# Mutations in a minibinder against a winged helix-turn-helix protein

The target was a winged helix-turn-helix domain-containing protein from Bacteroidales.

Target sequence: MKEKIGTNAGIIWTYLDAEGSKSLKEIKKACKLTEKDMYAALGWLAREGKIAFNELKDDLQVVLL

Starting binder sequence: SPNLNAALRILEKMANGEPVSQADKKLLGILSAAVIMMIADKHAHILSEGEVDRLYERGFELVDRITEEDDKEAIKELTEILNMLKQ

Backbone model:
């Protein structure tokens, strides 16, 4: 489980690094992740202090720090 | 832990019947995962690999019930888990 979370975190980080800030909806679609796997991977990045969140109307924007 | 405090604050709002946005529910899921990972890492020296895996699975299950179904019992249970694992 921990190894999968780290791999998915890397996928998300690479996407954000290349494309800039993205919503959760965009990240889920582009990285082809389930909501559960996306939350876990974002939690991994947040724990490492690599991302921040901005509120959107019905979503979150994820920003690389 | 700022992530722990933020997650508990959102859970407290939900438990009190205060309005919680869809953005806050999503943030709760992400922050709860971060807190569970921190706690699992802190206790990795005394937990078996299977116990760590069950901790992750339980936390994610509760987050799914909260974010998808507004399950009041899951809110209470996750709050208790996060508070117990705080120390």
């Amino acid at each position: 489980m921990k190894e999968k979370i780290g791999t998915n975190a890397g996928i998300i980080w690479t996407y954000l690094d290349a494309e800039g800030s993205k919503s959760l909806k965009e990240i889920k679609k582009a990285c082809k992740l389930t909501e559960k796997d996306m939350y876990a991977a974002l939690g991994w990045l947040a724990r490492e202090g690599k991302i921040a969140f901005n509120e959107l109307k019905d979503d979150l924007q994820v920003v690389l720090l | 832990s700022p992530n722990l405090n933020a997650a508990l604050r959102i859970l407290e709002k939900m438990a009190n019947g205060e309005p919680v946005s869809q953005a806050d529910k999503k943030l709760l899921g992400i922050l709860s995962a971060a807190v569970i990972m921190m706690i699992a890492d802190k206790h990795a020296h005394i937990l078996s690999e299977g116990e760590v895996d069950r901790l992750y699975e339980r936390g994610f299950e509760l987050v799914d019930r909260i974010t998808e179904e507004d399950d009041k019992e899951a809110i209470k249970e996750l709050t208790e888990i996060l508070n117990m694992l705080k120390q």

All structures and outcomes below are computed predictions, plausible but not verified by measurement.

## Y56E

Y56E, in the binder's third helix, made no predicted difference relative to the starting design and was not kept. Tyr56 had rested against target Met1, whereas glutamate only grazed target Met1 and Lys2. The aromatic contact therefore appeared dispensable.

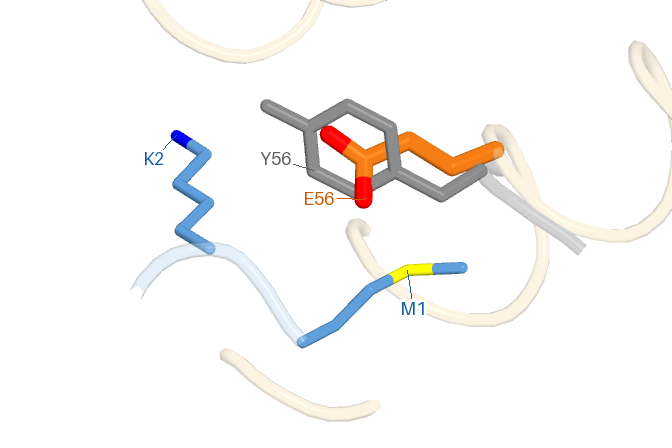
Y56E, with the old side chain in gray, the new one in orange, and target Met1 and Lys2 in blue. Throughout, dashed lines are the polar contacts of just the one model drawn; the text follows the consensus of the predictions, so the two can differ.

## A34H/M38D

The second-helix pair A34H/M38D gave a predicted loss and was dropped. Ala34 had sat against target Gly43, and histidine reached target Arg47 as well. Asp38 replaced methionine's packing against that arginine with a salt bridge. Histidine may have been too bulky for the close approach that glycine allows, but the two mutations were not tested separately.

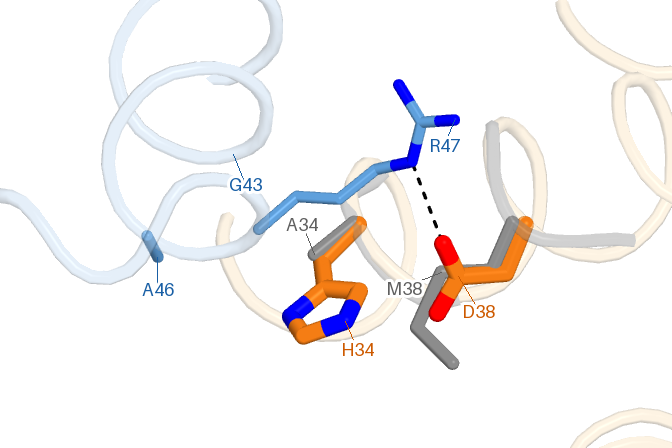
A34H/M38D beside target Gly43, Ala46 and Arg47.

## N3W/L27Y

With N3W/L27Y the prediction stayed level, and the starting design was retained. In the binder's first helix, Trp3 settled against target Ala46 and Arg47, which asparagine had scarcely reached. In the second, Tyr27 kept leucine's contacts with target Phe53 and Leu60. The added aromatic surface brought no evident benefit.

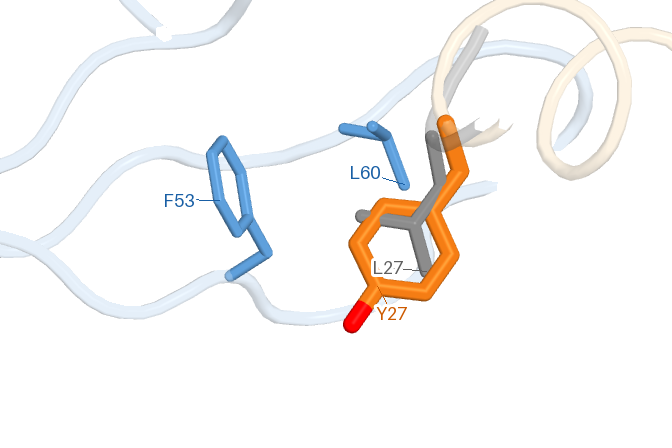
L27Y with target Phe53 and Leu60.

## L27F

L27F was expected neither to help nor to hurt, and was set aside. Phenylalanine met target Phe53 and Leu60 as leucine had, suggesting that this hydrophobic patch on the target's strands accepted either a ring or an aliphatic chain.

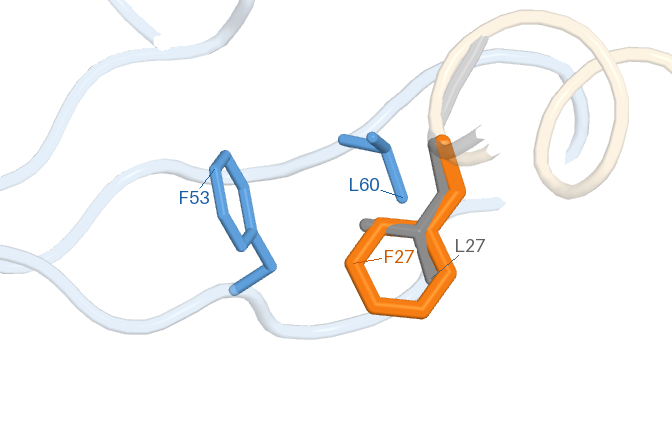
L27F next to target Phe53 and Leu60.

## D41G

D41G, in the second helix, left the prediction essentially unchanged and was not adopted. Asp41 had formed salt bridges with target Lys2 and Arg47, while glycine made no lasting contact. Such bridges may add little when water can solvate the separated charges nearly as well.

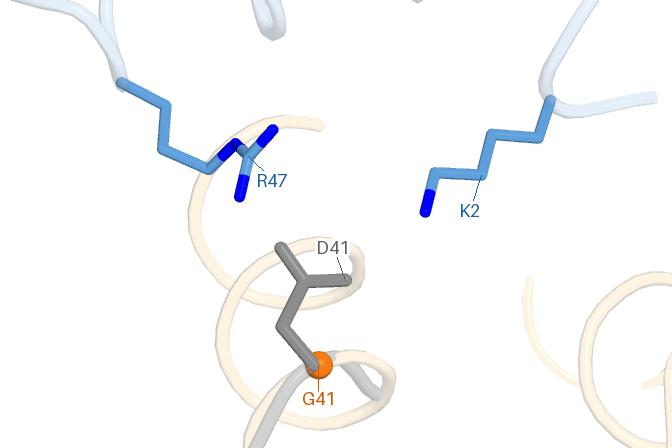
D41G with target Lys2 and Arg47.

## K26T

K26T, also in the second helix, was expected to hurt and was discarded. Lys26 had lain against target Leu24, Asp59 and Leu60. Threonine touched target Tyr39 and Leu60, and binder Gln22 lost contact with target Asp58. A short, neutral side chain probably could not match lysine's reach toward this acidic stretch.

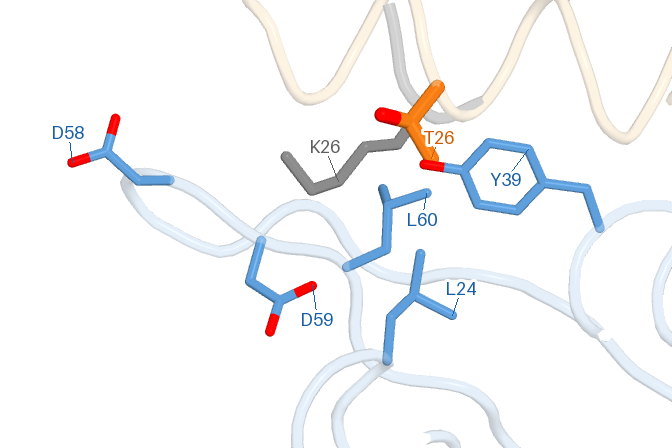
K26T among target Leu24, Tyr39, Asp58, Asp59 and Leu60.

## A6E

A6E, in the first helix, produced a large predicted gain and became the best design so far. Neither alanine nor glutamate made sustained contact with the target. Elsewhere, binder Lys26 exchanged packing against target Asp59 for a hydrogen bond to the backbone of target Asp58, and binder Tyr56 reached target Lys2. The same shifts had accompanied the neutral L27F, so the contacts did not explain the gain.

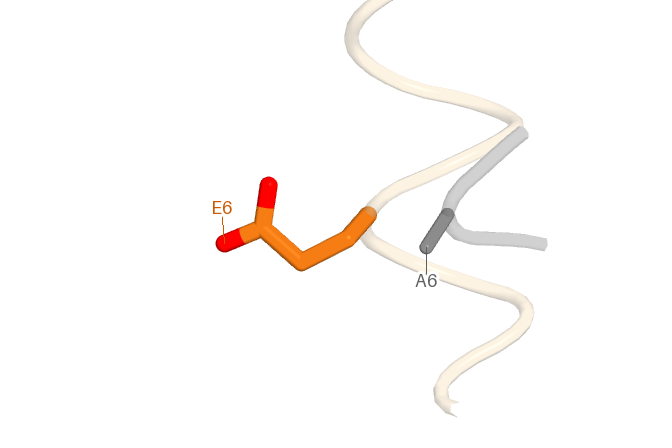
A6E, with no target residue near enough to be drawn.

## K26H/Y56W

Adding K26H/Y56W to the A6E design led to a predicted loss, and neither mutation was kept. His26 formed a hydrogen bond with target Tyr39 but lacked lysine's bond to the backbone of target Asp58. Trp56 held target Met1 and Ile5 while losing Lys2, and the salt bridge from binder Asp64 to target Lys36 disappeared. Given K26T, removing the lysine was a plausible cause, although the tryptophan may have contributed.

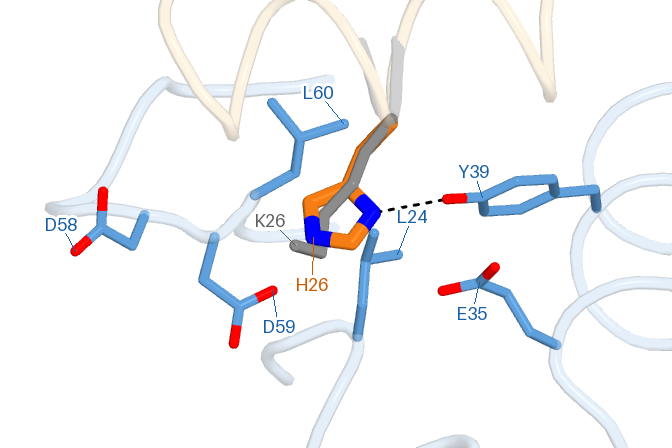
K26H with nearby target residues, including Leu24, Tyr39, Asp58 and Leu60.

## A33T

A large predicted loss followed from A33T in the second helix, so alanine stayed. Ala33 had only brushed target Tyr39, Ala40 and Gly43, whereas threonine pressed against Ala40 and Gly43. The binder and target helices probably lay too close here for a larger side chain, making the extra contact a sign of crowding.

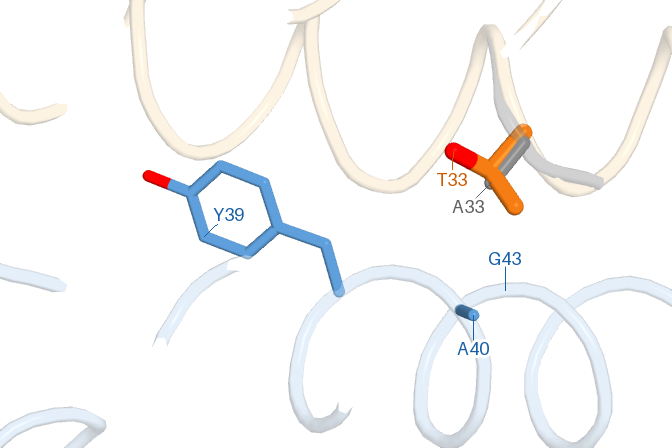
A33T opposite target Tyr39, Ala40 and Gly43.

## M37A

M37A, a helical turn further on, was predicted to be neutral and was not taken up. Met37 had spread across target Ile5, Ala40, Gly43, Trp44 and Arg47, while alanine retained only Trp44. Methionine's broad contact evidently contributed little overall, perhaps because holding a flexible side chain still carries a cost.

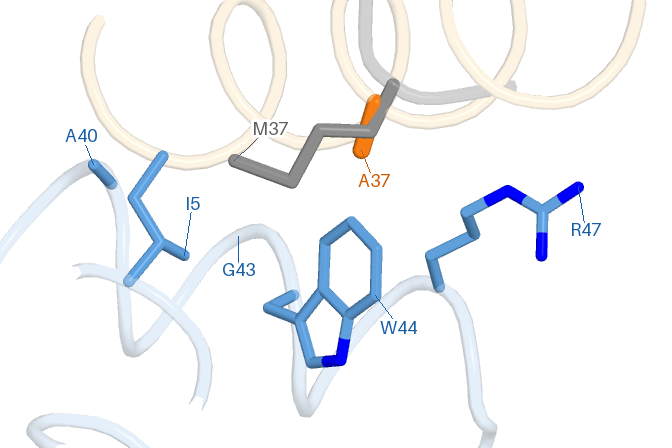
M37A with target Ile5, Ala40, Gly43, Trp44 and Arg47.

## I30L

The second-helix mutation I30L was expected to hurt badly and was rejected. Ile30 had nestled among target Leu24, Tyr39, Leu42 and Phe53, and leucine kept only Leu42 and Phe53. Binder Asp64 also lost its salt bridge to target Lys36. Since isoleucine and leucine are alike in size and hydrophobicity, the position of the branch probably determined the fit.

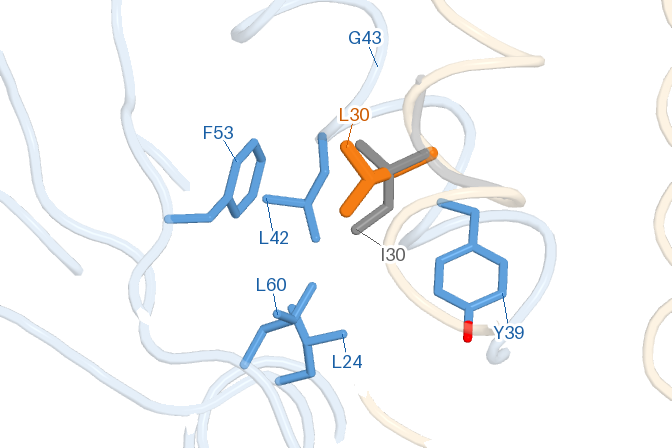
I30L amid target residues including Leu24, Tyr39, Leu42 and Phe53.

## D70G

D70G, in a binder loop, brought a predicted gain and joined A6E in the best design so far. Neither residue engaged the target steadily, and the unchanged interface contacts offered no explanation. Glycine can adopt backbone angles that are unfavorable for other residues, which may have eased the loop.

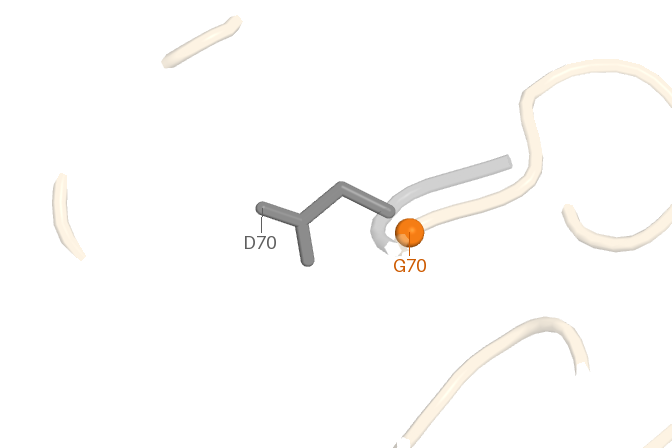
D70G, with no target residue within drawing distance.

## M37A/M38E

Together, M37A/M38E were expected to help, and both were carried forward. Ala37 gave up methionine's broad contact and merely skimmed target Trp44 and Arg47. Glu38 lay against that arginine as Met38 had, while binder Phe60 gained target Lys36 and Tyr39 and lost Met1. Because M37A alone had been neutral before D70G was added, the gain probably came from Glu38 or from the combination. A negative charge beside target Arg47 could be favorable, although no salt bridge from Glu38 was modelled.

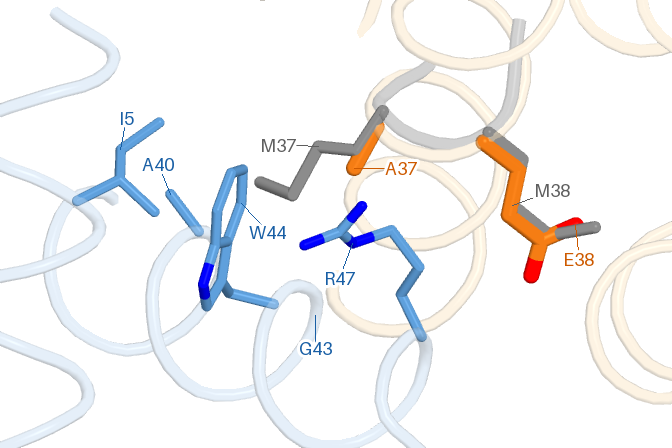
M37A/M38E facing target Ile5, Ala40, Gly43, Trp44 and Arg47.

## L27M

No appreciable change was predicted for L27M, so leucine remained. Methionine preserved the contacts with target Phe53 and Leu60. As with the aromatic replacements, the patch seemed to accept nonpolar surface of varied shape.

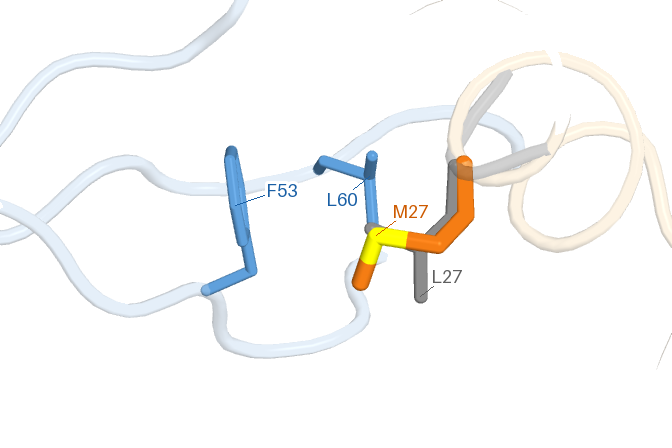
L27M beside target Phe53 and Leu60.

## A33R

The A33R mutant showed a large predicted loss and went no further. Arginine leaned on target Tyr39 and Ala40, which alanine had hardly touched, and binder Phe60 lost contact with target Lys36 and Tyr39. That both threonine and arginine fared so poorly pointed to limited room at this position.

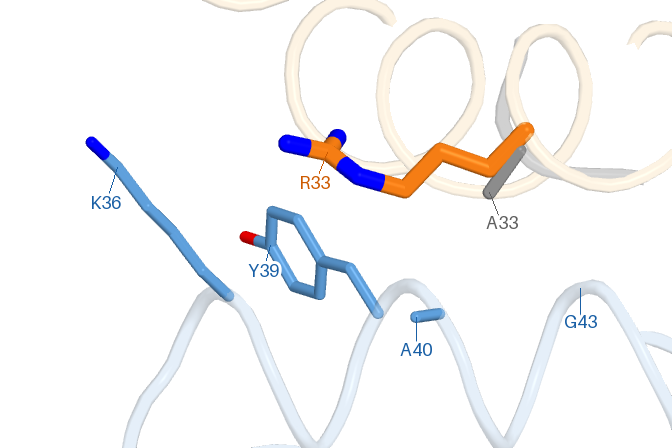
A33R with target Lys36, Tyr39, Ala40 and Gly43.

## A23S/E38M

A23S/E38M, both in the second helix, amounted to a predicted loss and were not retained. Ala23 had contacted target Glu55 and Leu60. Serine kept Glu55, lost Leu60 and formed hydrogen bonds to the backbone of target Leu56 and Asp59. The restored Met38 made only glancing contact with target Arg47, against which glutamate had packed. The result was consistent with a benefit from Glu38, but a cost from serine could not be excluded.

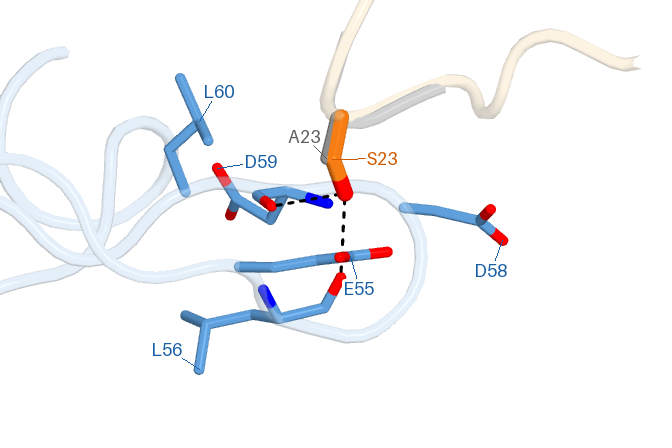
A23S near target Glu55, Leu56, Asp58, Asp59 and Leu60.

## A6E/M37A/M38E/D70G

The best design overall carried A6E/M37A/M38E/D70G. It represented a large predicted gain over the starting design, and its interface was modelled with confidence.

Final binder sequence: SPNLNEALRILEKMANGEPVSQADKKLLGILSAAVIAEIADKHAHILSEGEVDRLYERGFELVDRITEEGDKEAIKELTEILNMLKQ

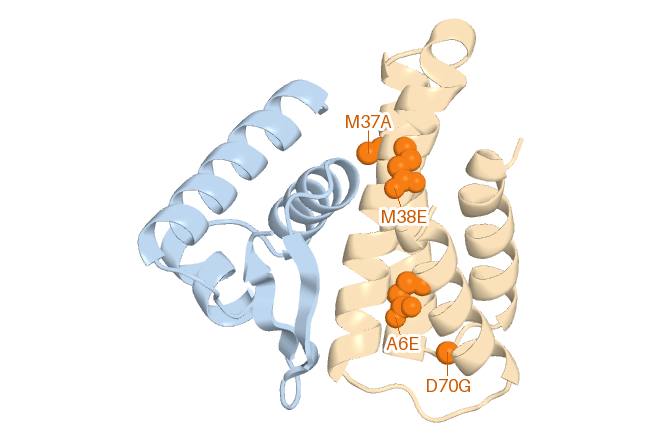
The final complex, with the target in pale blue, the binder in pale orange and the side chains changed by A6E/M37A/M38E/D70G as orange spheres.

Against this target, the predictions favored a binder whose second helix carried the interface through a close fit. They preferred isoleucine at position 30 for the hydrophobic site around target Leu42 and Phe53, lysine at 26 to reach toward target Asp58 and Asp59, and a small alanine at 33. With less certainty, because the evidence came from paired mutations, they favored alanine at 23 and 34, and Ala37 together with Glu38 near target Arg47. Binder position 27 accepted several large, mostly nonpolar side chains.

In the binder's third helix, Phe60 rested on target Lys36, Tyr39 and Ala40, and Asp64 formed a salt bridge with that lysine, although neither position was varied. Away from the interface, the predictions favored binder Glu6 and Gly70. They gave no reward for the added aromatic bulk, and argued most clearly against enlarging Ala33, shifting the branch of Ile30 or replacing Lys26 with a shorter side chain.